# Tuning an antibody Fv against the UPF0434 protein CMH98_17060

A loop aspartate was the standout residue of this site on CMH98_17060, a UPF0434 protein from Gammaproteobacteria. In the starting model, the antibody's light chain surrounded it with polar partners while also covering a hydrophobic patch next door. All the structures and binding changes here came from computation on predicted interfaces, with nothing measured.

Target sequence: MDKQLLSMLVCPLCKGKLKLDNEAGELLCTFDGLAYPLQDGVPVMLESEARRMSEEEKLAKAEQSAKPAASRD

Starting Fv: VH: QVQLVQSGAEVKKPGASVKVSCKASGYTFTYHFMHWVRQAPGQGLEWMGRINTYYGYTKYAPRLQDRVTMTRDTSTSTVYMELSSLRSEDTAVYYCARSDDNLRLYWGQGTTVTVSS VL: DVVMTQSPLSLPVTLGQPASISCKSSQSLLAVFGISLLNWFQQRPGQSPRRLIYWASKRASGVPDRFSGSGSGTDFTLKISRVEAEDVGVYYCMQSYQLPHTFGQGTRLEIK

Predicted complex (target, then binder):
């Protein structure tokens, strides 16, 4: 999935910007603490399918620059 | 080239457990989810669960979630699937399959598990 | 759970003729960007399954162009334009939209 295309997506809850975690195959909402999975290279933007991030992970990911992608580029 | 090589066939009695391994090579192990799918003799395919190899978190099919455990060892690029409290209906071929985030989907060769008295 | 229903379950076909397999899901599989998360797998006798189609209509690498997929949302079709002897096997649709991922019952393709 094109990174520019993915950047057009927003969190379905807060409408905030998402961060791509290419190594883990997730789009992260650090505000809501939700990690939306990429399935077959496509984001599944459903809260019910999202992984809940710990507060420590939320803070760490909110401060990190994007890491280089591997499998989804 | 990408390979998924599974452990050998197992014969178990009801009530026992089985642990099947799936060793990956030819790609970056942590960049792809690993799935487990089984197929009873003469039957269709049943998705059992998946593991995120980077974080180690798992999701299991609800029918199996109280009996199945999936783990990974990143130092050996190996995923394990353990099924406990075996029953005769667990007799099947068990496959690991790499997530399909690229143009090719890879399946292991299958591991036959036979549960008999 | 999303129920995947295939038809027919048995499909005898004359060599060189087209074949068509239907798959219906109990709920929409439509994700972002108009992509439906529906896969088609082929399992030849004695072999592991292989993926033929992803995103409802995209052929996986190495899959001959006589295989095509179509459909969106809940109704999907796999077509083989000219059946060859090597196409004998069981075909499964599978949804990857939500967990648990679920397969159709399978369609056994045989040469008459």
């Amino acid at each position: 999935m094109d990174k520019q295309l993915l950047s057009m997506l927003v969190c379905p809850l807060c409408k905030g910007k998402l961060k791509l975690d290419n190594e883990a195959g997730e789009l992260l909402c650090t505000f809501d603490g939700l990690a939306y999975p990429l399935q077959d290279g496509v984001p599944v933007m459903l809260e019910s399918e999202a992984r809940r991030m710990s507060e420590e992970e939320k803070l760490a990911k909110a401060e990190q620059s994007a890491k280089p992608a591997a499998s989804r580029d | 080239q990408v390979q998924l090589v599974q452990s050998g066939a197992e014969v178990k009695k009801p009530g026992a457990s089985v642990k099947v391994s799936c060793k990956a090579s030819g790609y970056t192990f942590t960049y792809h989810f690993m799935h487990w799918v089984r197929q009873a003799p003469g039957q269709g395919l049943e998705w059992m669960g998946r593991i995120n190899t980077y974080y180690g978190y798992t999701k299991y099919a609800p029918r199996l979630q109280d009996r199945v455990t999936m783990t990974r060892d990143t130092s050996t690029s190996t995923v394990y699937m353990e099924l406990s409290s075996l029953r005769s209906e667990d007799t099947a071929v068990y496959y690991c399959a790499r997530s399909d985030d690229n143009l090719r989907l890879y399946w292991g060769q299958g591991t036959t598990v036979t549960v008999s008295s | 759970d999303v129920v995947m229903t295939q038809s027919p379950l048995s499909l005898p076909v004359t060599l060189g003729q087209p074949a068509s397999i239907s798959c219906k899901s109990s709920q929409s599989l439509l994700a972002v960007f108009g992509i439906s998360l529906l896969n088609w797998f082929q399992q030849r006798p004695g072999q592991s399954p292989r993926r033929l189609i992803y995103w409802a209509s995209k052929r996986a690498s190495g899959v001959p162009d006589r295989f095509s997929g179509s459909g969106s949302g809940t109704d999907f079709t796999l077509k083989i334009s000219r059946v060859e002897a090597e196409d004998v096997g069981v075909y499964y649709c599978m949804q990857s939209y939500q967990l648990p991922h679920t397969f159709g019952q399978g369609t056994r393709l045989e040469i008459k």

Numbering runs sequentially along each chain, and residues marked heavy or light belong to the binder. The aspartate, target D40, formed a salt bridge with light R51 and hydrogen bonds with light N39 and S96. Each mutant was built on the template, meaning the best design so far.

## 1. Light N39H

The predicted outcome for light N39H, compared with the starting design, was a loss. The CDR-L1 asparagine had hydrogen-bonded to target D40, and a bulkier ring may not have fitted there. The mutant could not be placed reliably, so that remained a guess.

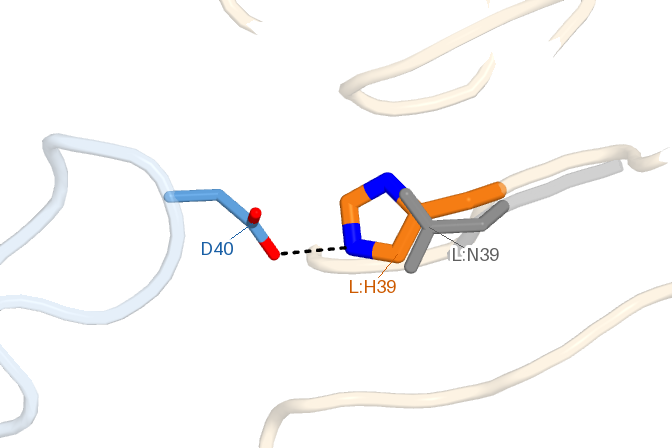
Light N39H beside target D40, with the old side chain in gray, the new in orange and the target in blue. These views use one predicted model apiece and draw its polar contacts as dashes; only those that persist from model to model count as bonds in the text.

## 2. Heavy Y57E

Heavy Y57E probably improved binding, according to the model, and became the template. The CDR-H2 tyrosine had hydrogen-bonded to target E26 and rested against target R51. Glutamate kept only the arginine contact, where its negative charge plausibly helped, although no salt bridge appeared. Nearby, heavy N52 switched its hydrogen bond from the target A24 backbone to E26, and heavy F33 met target P37.

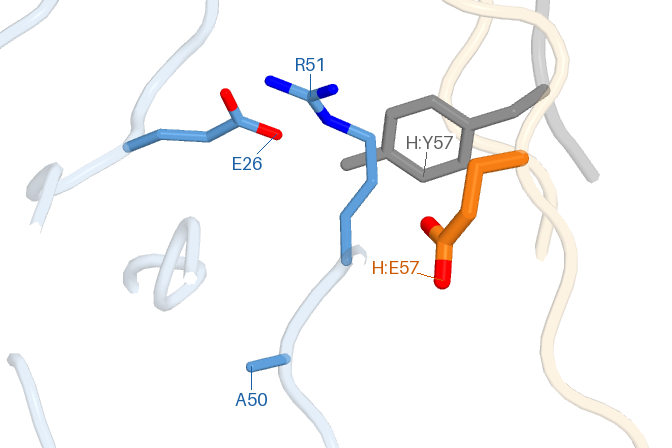
Heavy Y57E with target E26, A50 and R51.

## 3. Heavy E57D

Put simply, heavy E57D was predicted to make the binder stick less tightly, so glutamate stayed. Aspartate still touched target R51, but its charge sat close to target E26. The shorter side chain may have bought repulsion along with the attraction.

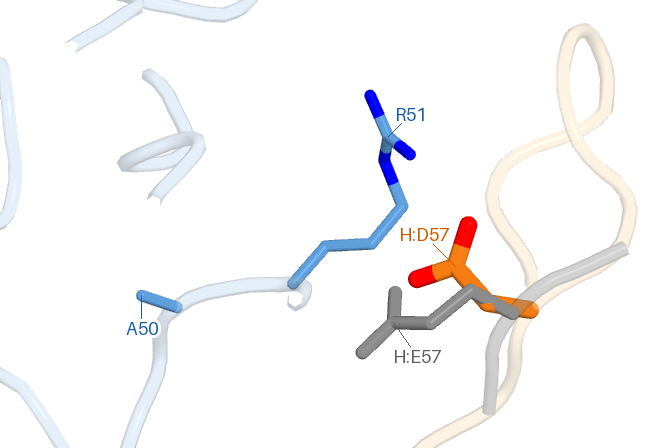
Heavy E57D with target A50 and R51.

## 4. Light A31T

Introduced into the template, light A31T was a major setback for predicted binding. This CDR-L1 alanine had only grazed target V42. Branched threonine may have crowded the loop, but there was no dependable structure to confirm it.

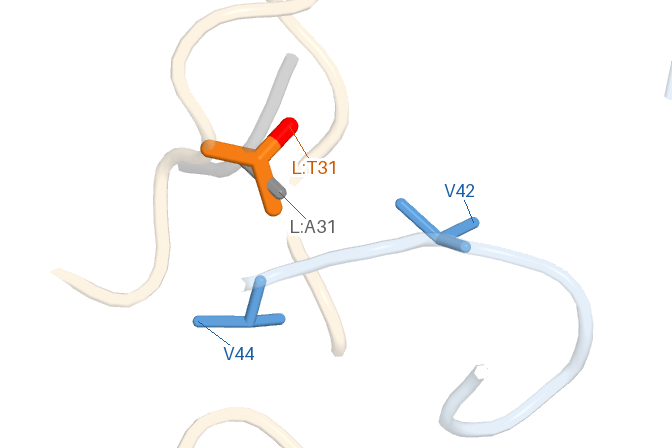
Light A31T laid onto the template's pose, with target V42 and V44.

## 5. Light I35Y

The light I35Y change seemed to hurt badly in the prediction. Isoleucine, also in CDR-L1, had nestled against target V42, a natural pairing of aliphatic side chains. The mutant's placement was uncertain, but a long, polar-tipped ring was plausibly too much for that space.

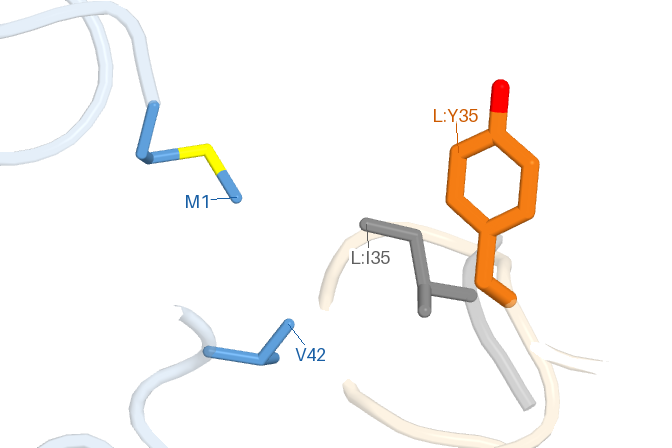
Light I35Y laid onto the template's pose, with target M1 and V42.

## 6. Light W55Y

Against the template, the computed outcome for light W55Y was a wash, and tryptophan stayed. Both residues at this CDR-L2 position hydrogen-bonded to the target D40 backbone and leaned on V42. Either aromatic ring, each carrying a hydrogen-bond donor, apparently did the job.

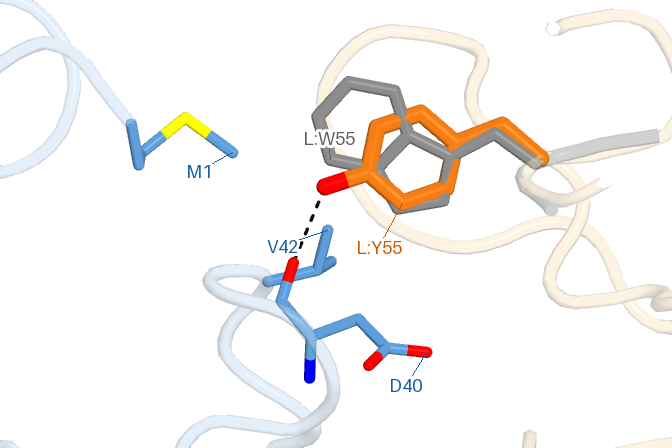
Light W55Y with target M1, D40 and V42.

## 7. Light Q98L

Light Q98L probably strengthened binding, going by the model, and was carried forward. Glutamine and leucine alike only brushed target L46 and E49, so this CDR-L3 residue's own contacts did not explain the gain.

The effect may have been indirect. Light Y97 regained contact with target L46, light L37 with target Q39, and heavy Y55 with target D21, although heavy K59 let go of target S48 and E49.

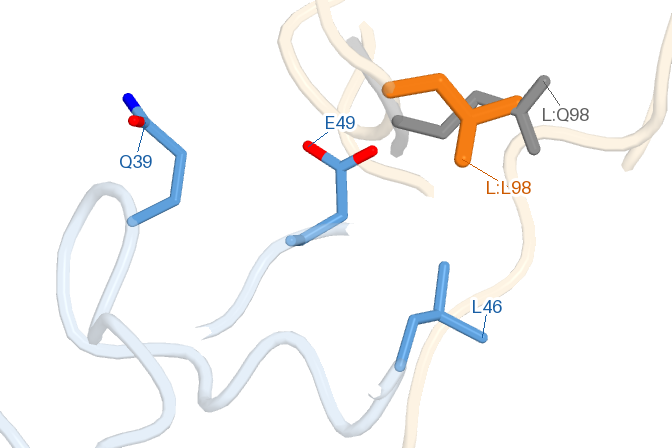
Light Q98L with target Q39, L46 and E49.

## 8. Light W55N

In short, light W55N made the modelled binder stick far less tightly. Tryptophan's contacts with target D40 and V42 vanished, the binder shifted, and asparagine bonded to the target E23 backbone instead. Heavy L103 also lost touch with target D40. Since tyrosine had been tolerated, the missing ingredient was probably a large aromatic ring.

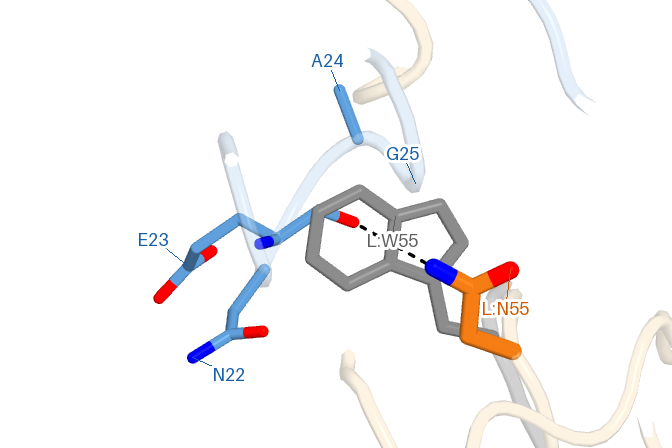
Light W55N with the old binder laid onto the new pose, near target N22, E23, A24 and G25.

## 9. Light L99S

Light L99S was an improvement for predicted binding and joined the template. The CDR-L3 leucine had lain against target E49 while hydrogen-bonding to it through its own backbone. Serine kept that bond and added one from its hydroxyl, likely a better partner for a carboxylate than a greasy side chain. Elsewhere, heavy K59 returned to target E49, and heavy Y55 traded a hydrogen bond with target D21 for one with K61.

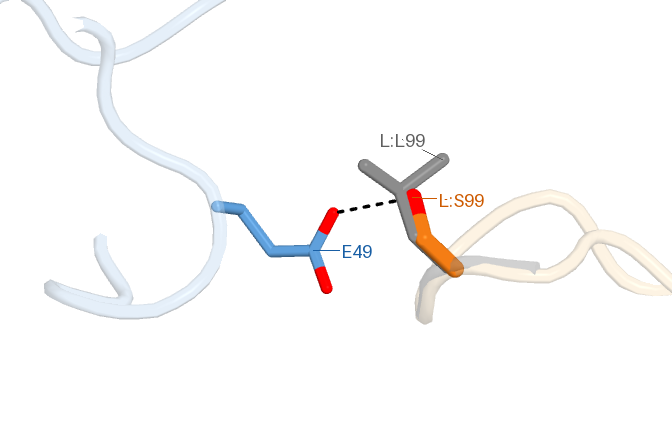
Light L99S with target E49.

## 10. Heavy S99R

The heavy S99R change seemed to do nothing for computed binding and was not kept. The CDR-H3 serine had no stable target contact, whereas arginine formed a salt bridge with target D40. Other changes may have cancelled the benefit: heavy E57 came close to the like-charged target E26, and light S96 left target Q39.

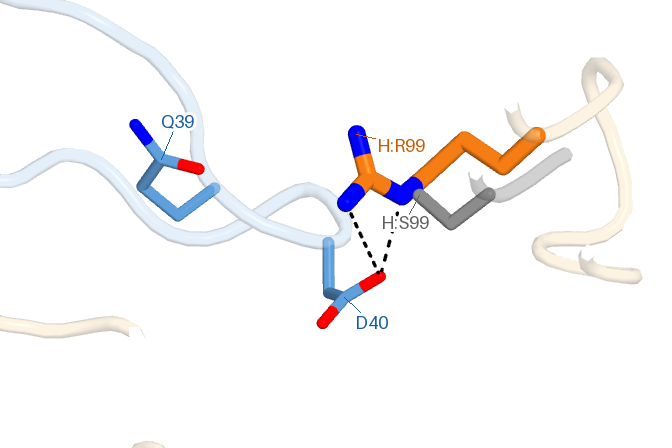
Heavy S99R with target Q39 and D40.

## 11. Heavy N52M

The predicted result for heavy N52M was a draw with the template, which stayed. In CDR-H2, a hydrogen bond to target E26 gave way to packing against A24 and E26. Heavy H32 picked up target N22, E23 and G25, while heavy F33 and Y55 lost contacts, which suggested an even trade.

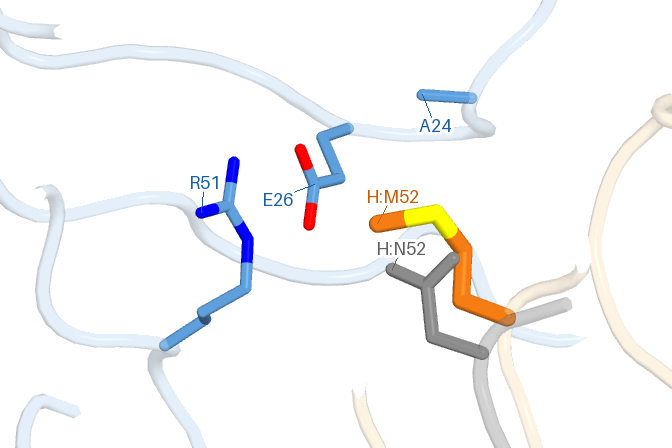
Heavy N52M with target A24, E26 and R51.

## 12. Heavy L105S

Heavy L105S probably made no difference to modelled binding and was left out. Neither residue at this CDR-H3 position engaged the target consistently. A hydrogen bond appeared between light S96 and target D40, without evident benefit.

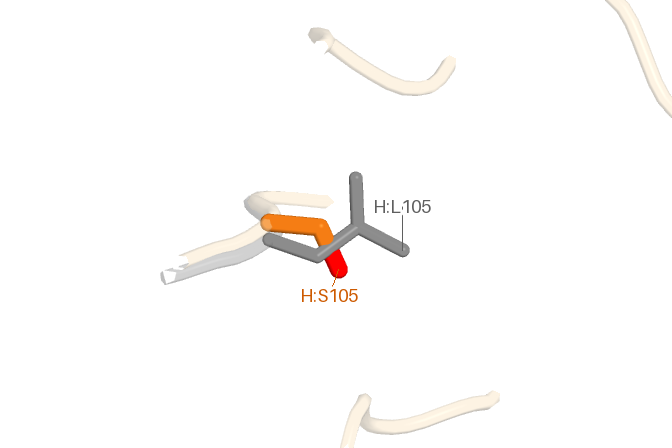
Heavy L105S, with no target residue near enough to draw.

## 13. Heavy Y54A

Put simply, heavy Y54A was predicted to stick just as before, so the template stood. The CDR-H2 tyrosine had covered target E23 and A24, while alanine scarcely reached A24, and heavy Y55 lost its contact there too. That packing apparently contributed little.

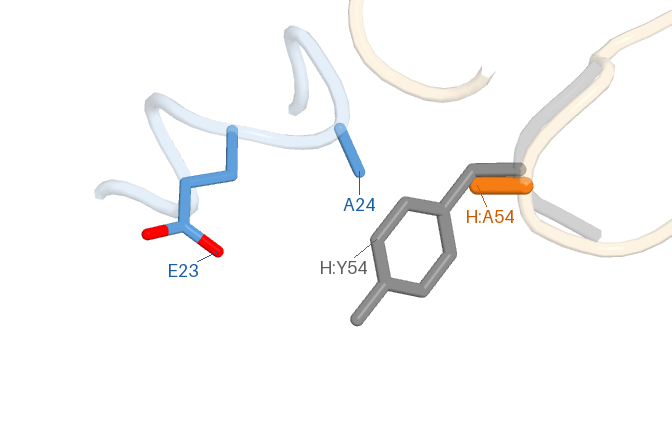
Heavy Y54A with target E23 and A24.

## 14. Light Y97F

Introduced into the template, light Y97F was neutral for predicted binding and was not adopted. Both rings sat against target V44 and L46 from CDR-L3, suggesting that the hydroxyl was dispensable on this hydrophobic surface.

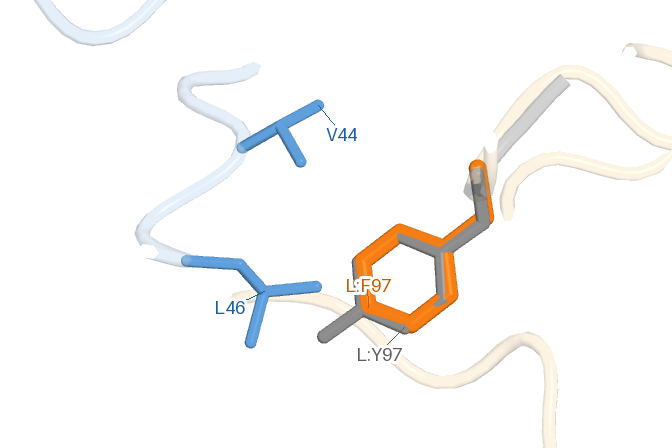
Light Y97F with target V44 and L46.

## 15. Heavy Y54N

The heavy Y54N change seemed to leave computed binding where it was, and tyrosine stayed. Asparagine kept the contact with target A24 but lost E23. As with alanine, the ring appeared optional.

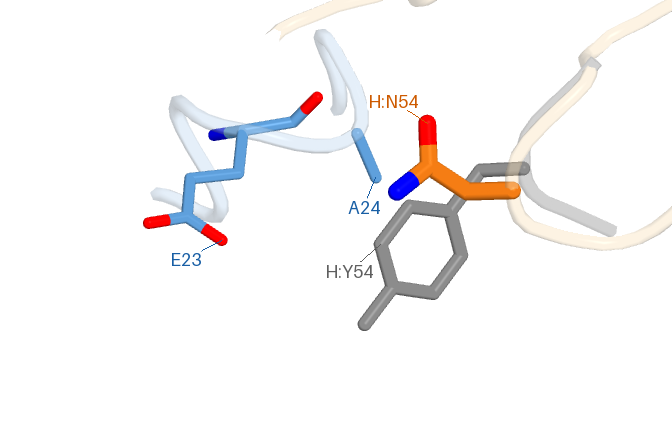
Heavy Y54N with target E23 and A24.

## What this target wanted from a binder

The best design combined heavy Y57E with light Q98L/L99S. It was predicted to bind far better than the starting Fv, with a confidently modelled interface.

Final Fv: VH: QVQLVQSGAEVKKPGASVKVSCKASGYTFTYHFMHWVRQAPGQGLEWMGRINTYYGETKYAPRLQDRVTMTRDTSTSTVYMELSSLRSEDTAVYYCARSDDNLRLYWGQGTTVTVSS VL: DVVMTQSPLSLPVTLGQPASISCKSSQSLLAVFGISLLNWFQQRPGQSPRRLIYWASKRASGVPDRFSGSGSGTDFTLKISRVEAEDVGVYYCMQSYLSPHTFGQGTRLEIK

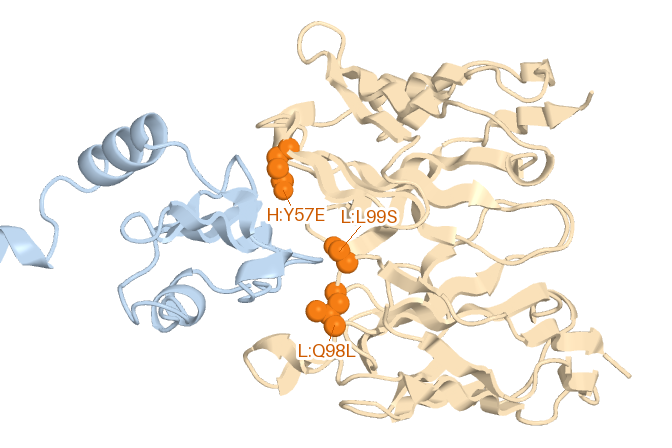
The final complex, with the target in pale blue, the binder in pale orange, and heavy Y57E and light Q98L/L99S as orange spheres.

Around target D40 and V42, the predictions favored keeping asparagine at light 39, small alanine at light 31, aliphatic isoleucine at light 35, and tryptophan or tyrosine at light 55. Light R51 supplied the salt bridge to D40, and light F33 covered target M1, L5, L6 and L9, though neither binder residue was mutated.

Farther out, they favored glutamate at heavy 57 against target R51, serine at light 99 for target E49, and leucine at light 98. Tyrosine and phenylalanine served equally at light 97, and heavy 52 and 54 tolerated the replacements tried.

The changes to avoid, by these predictions, were added bulk at light 31, 35 or 39, loss of the ring at light 55, and a shorter acid at heavy 57. An extra salt bridge to target D40 brought no net gain.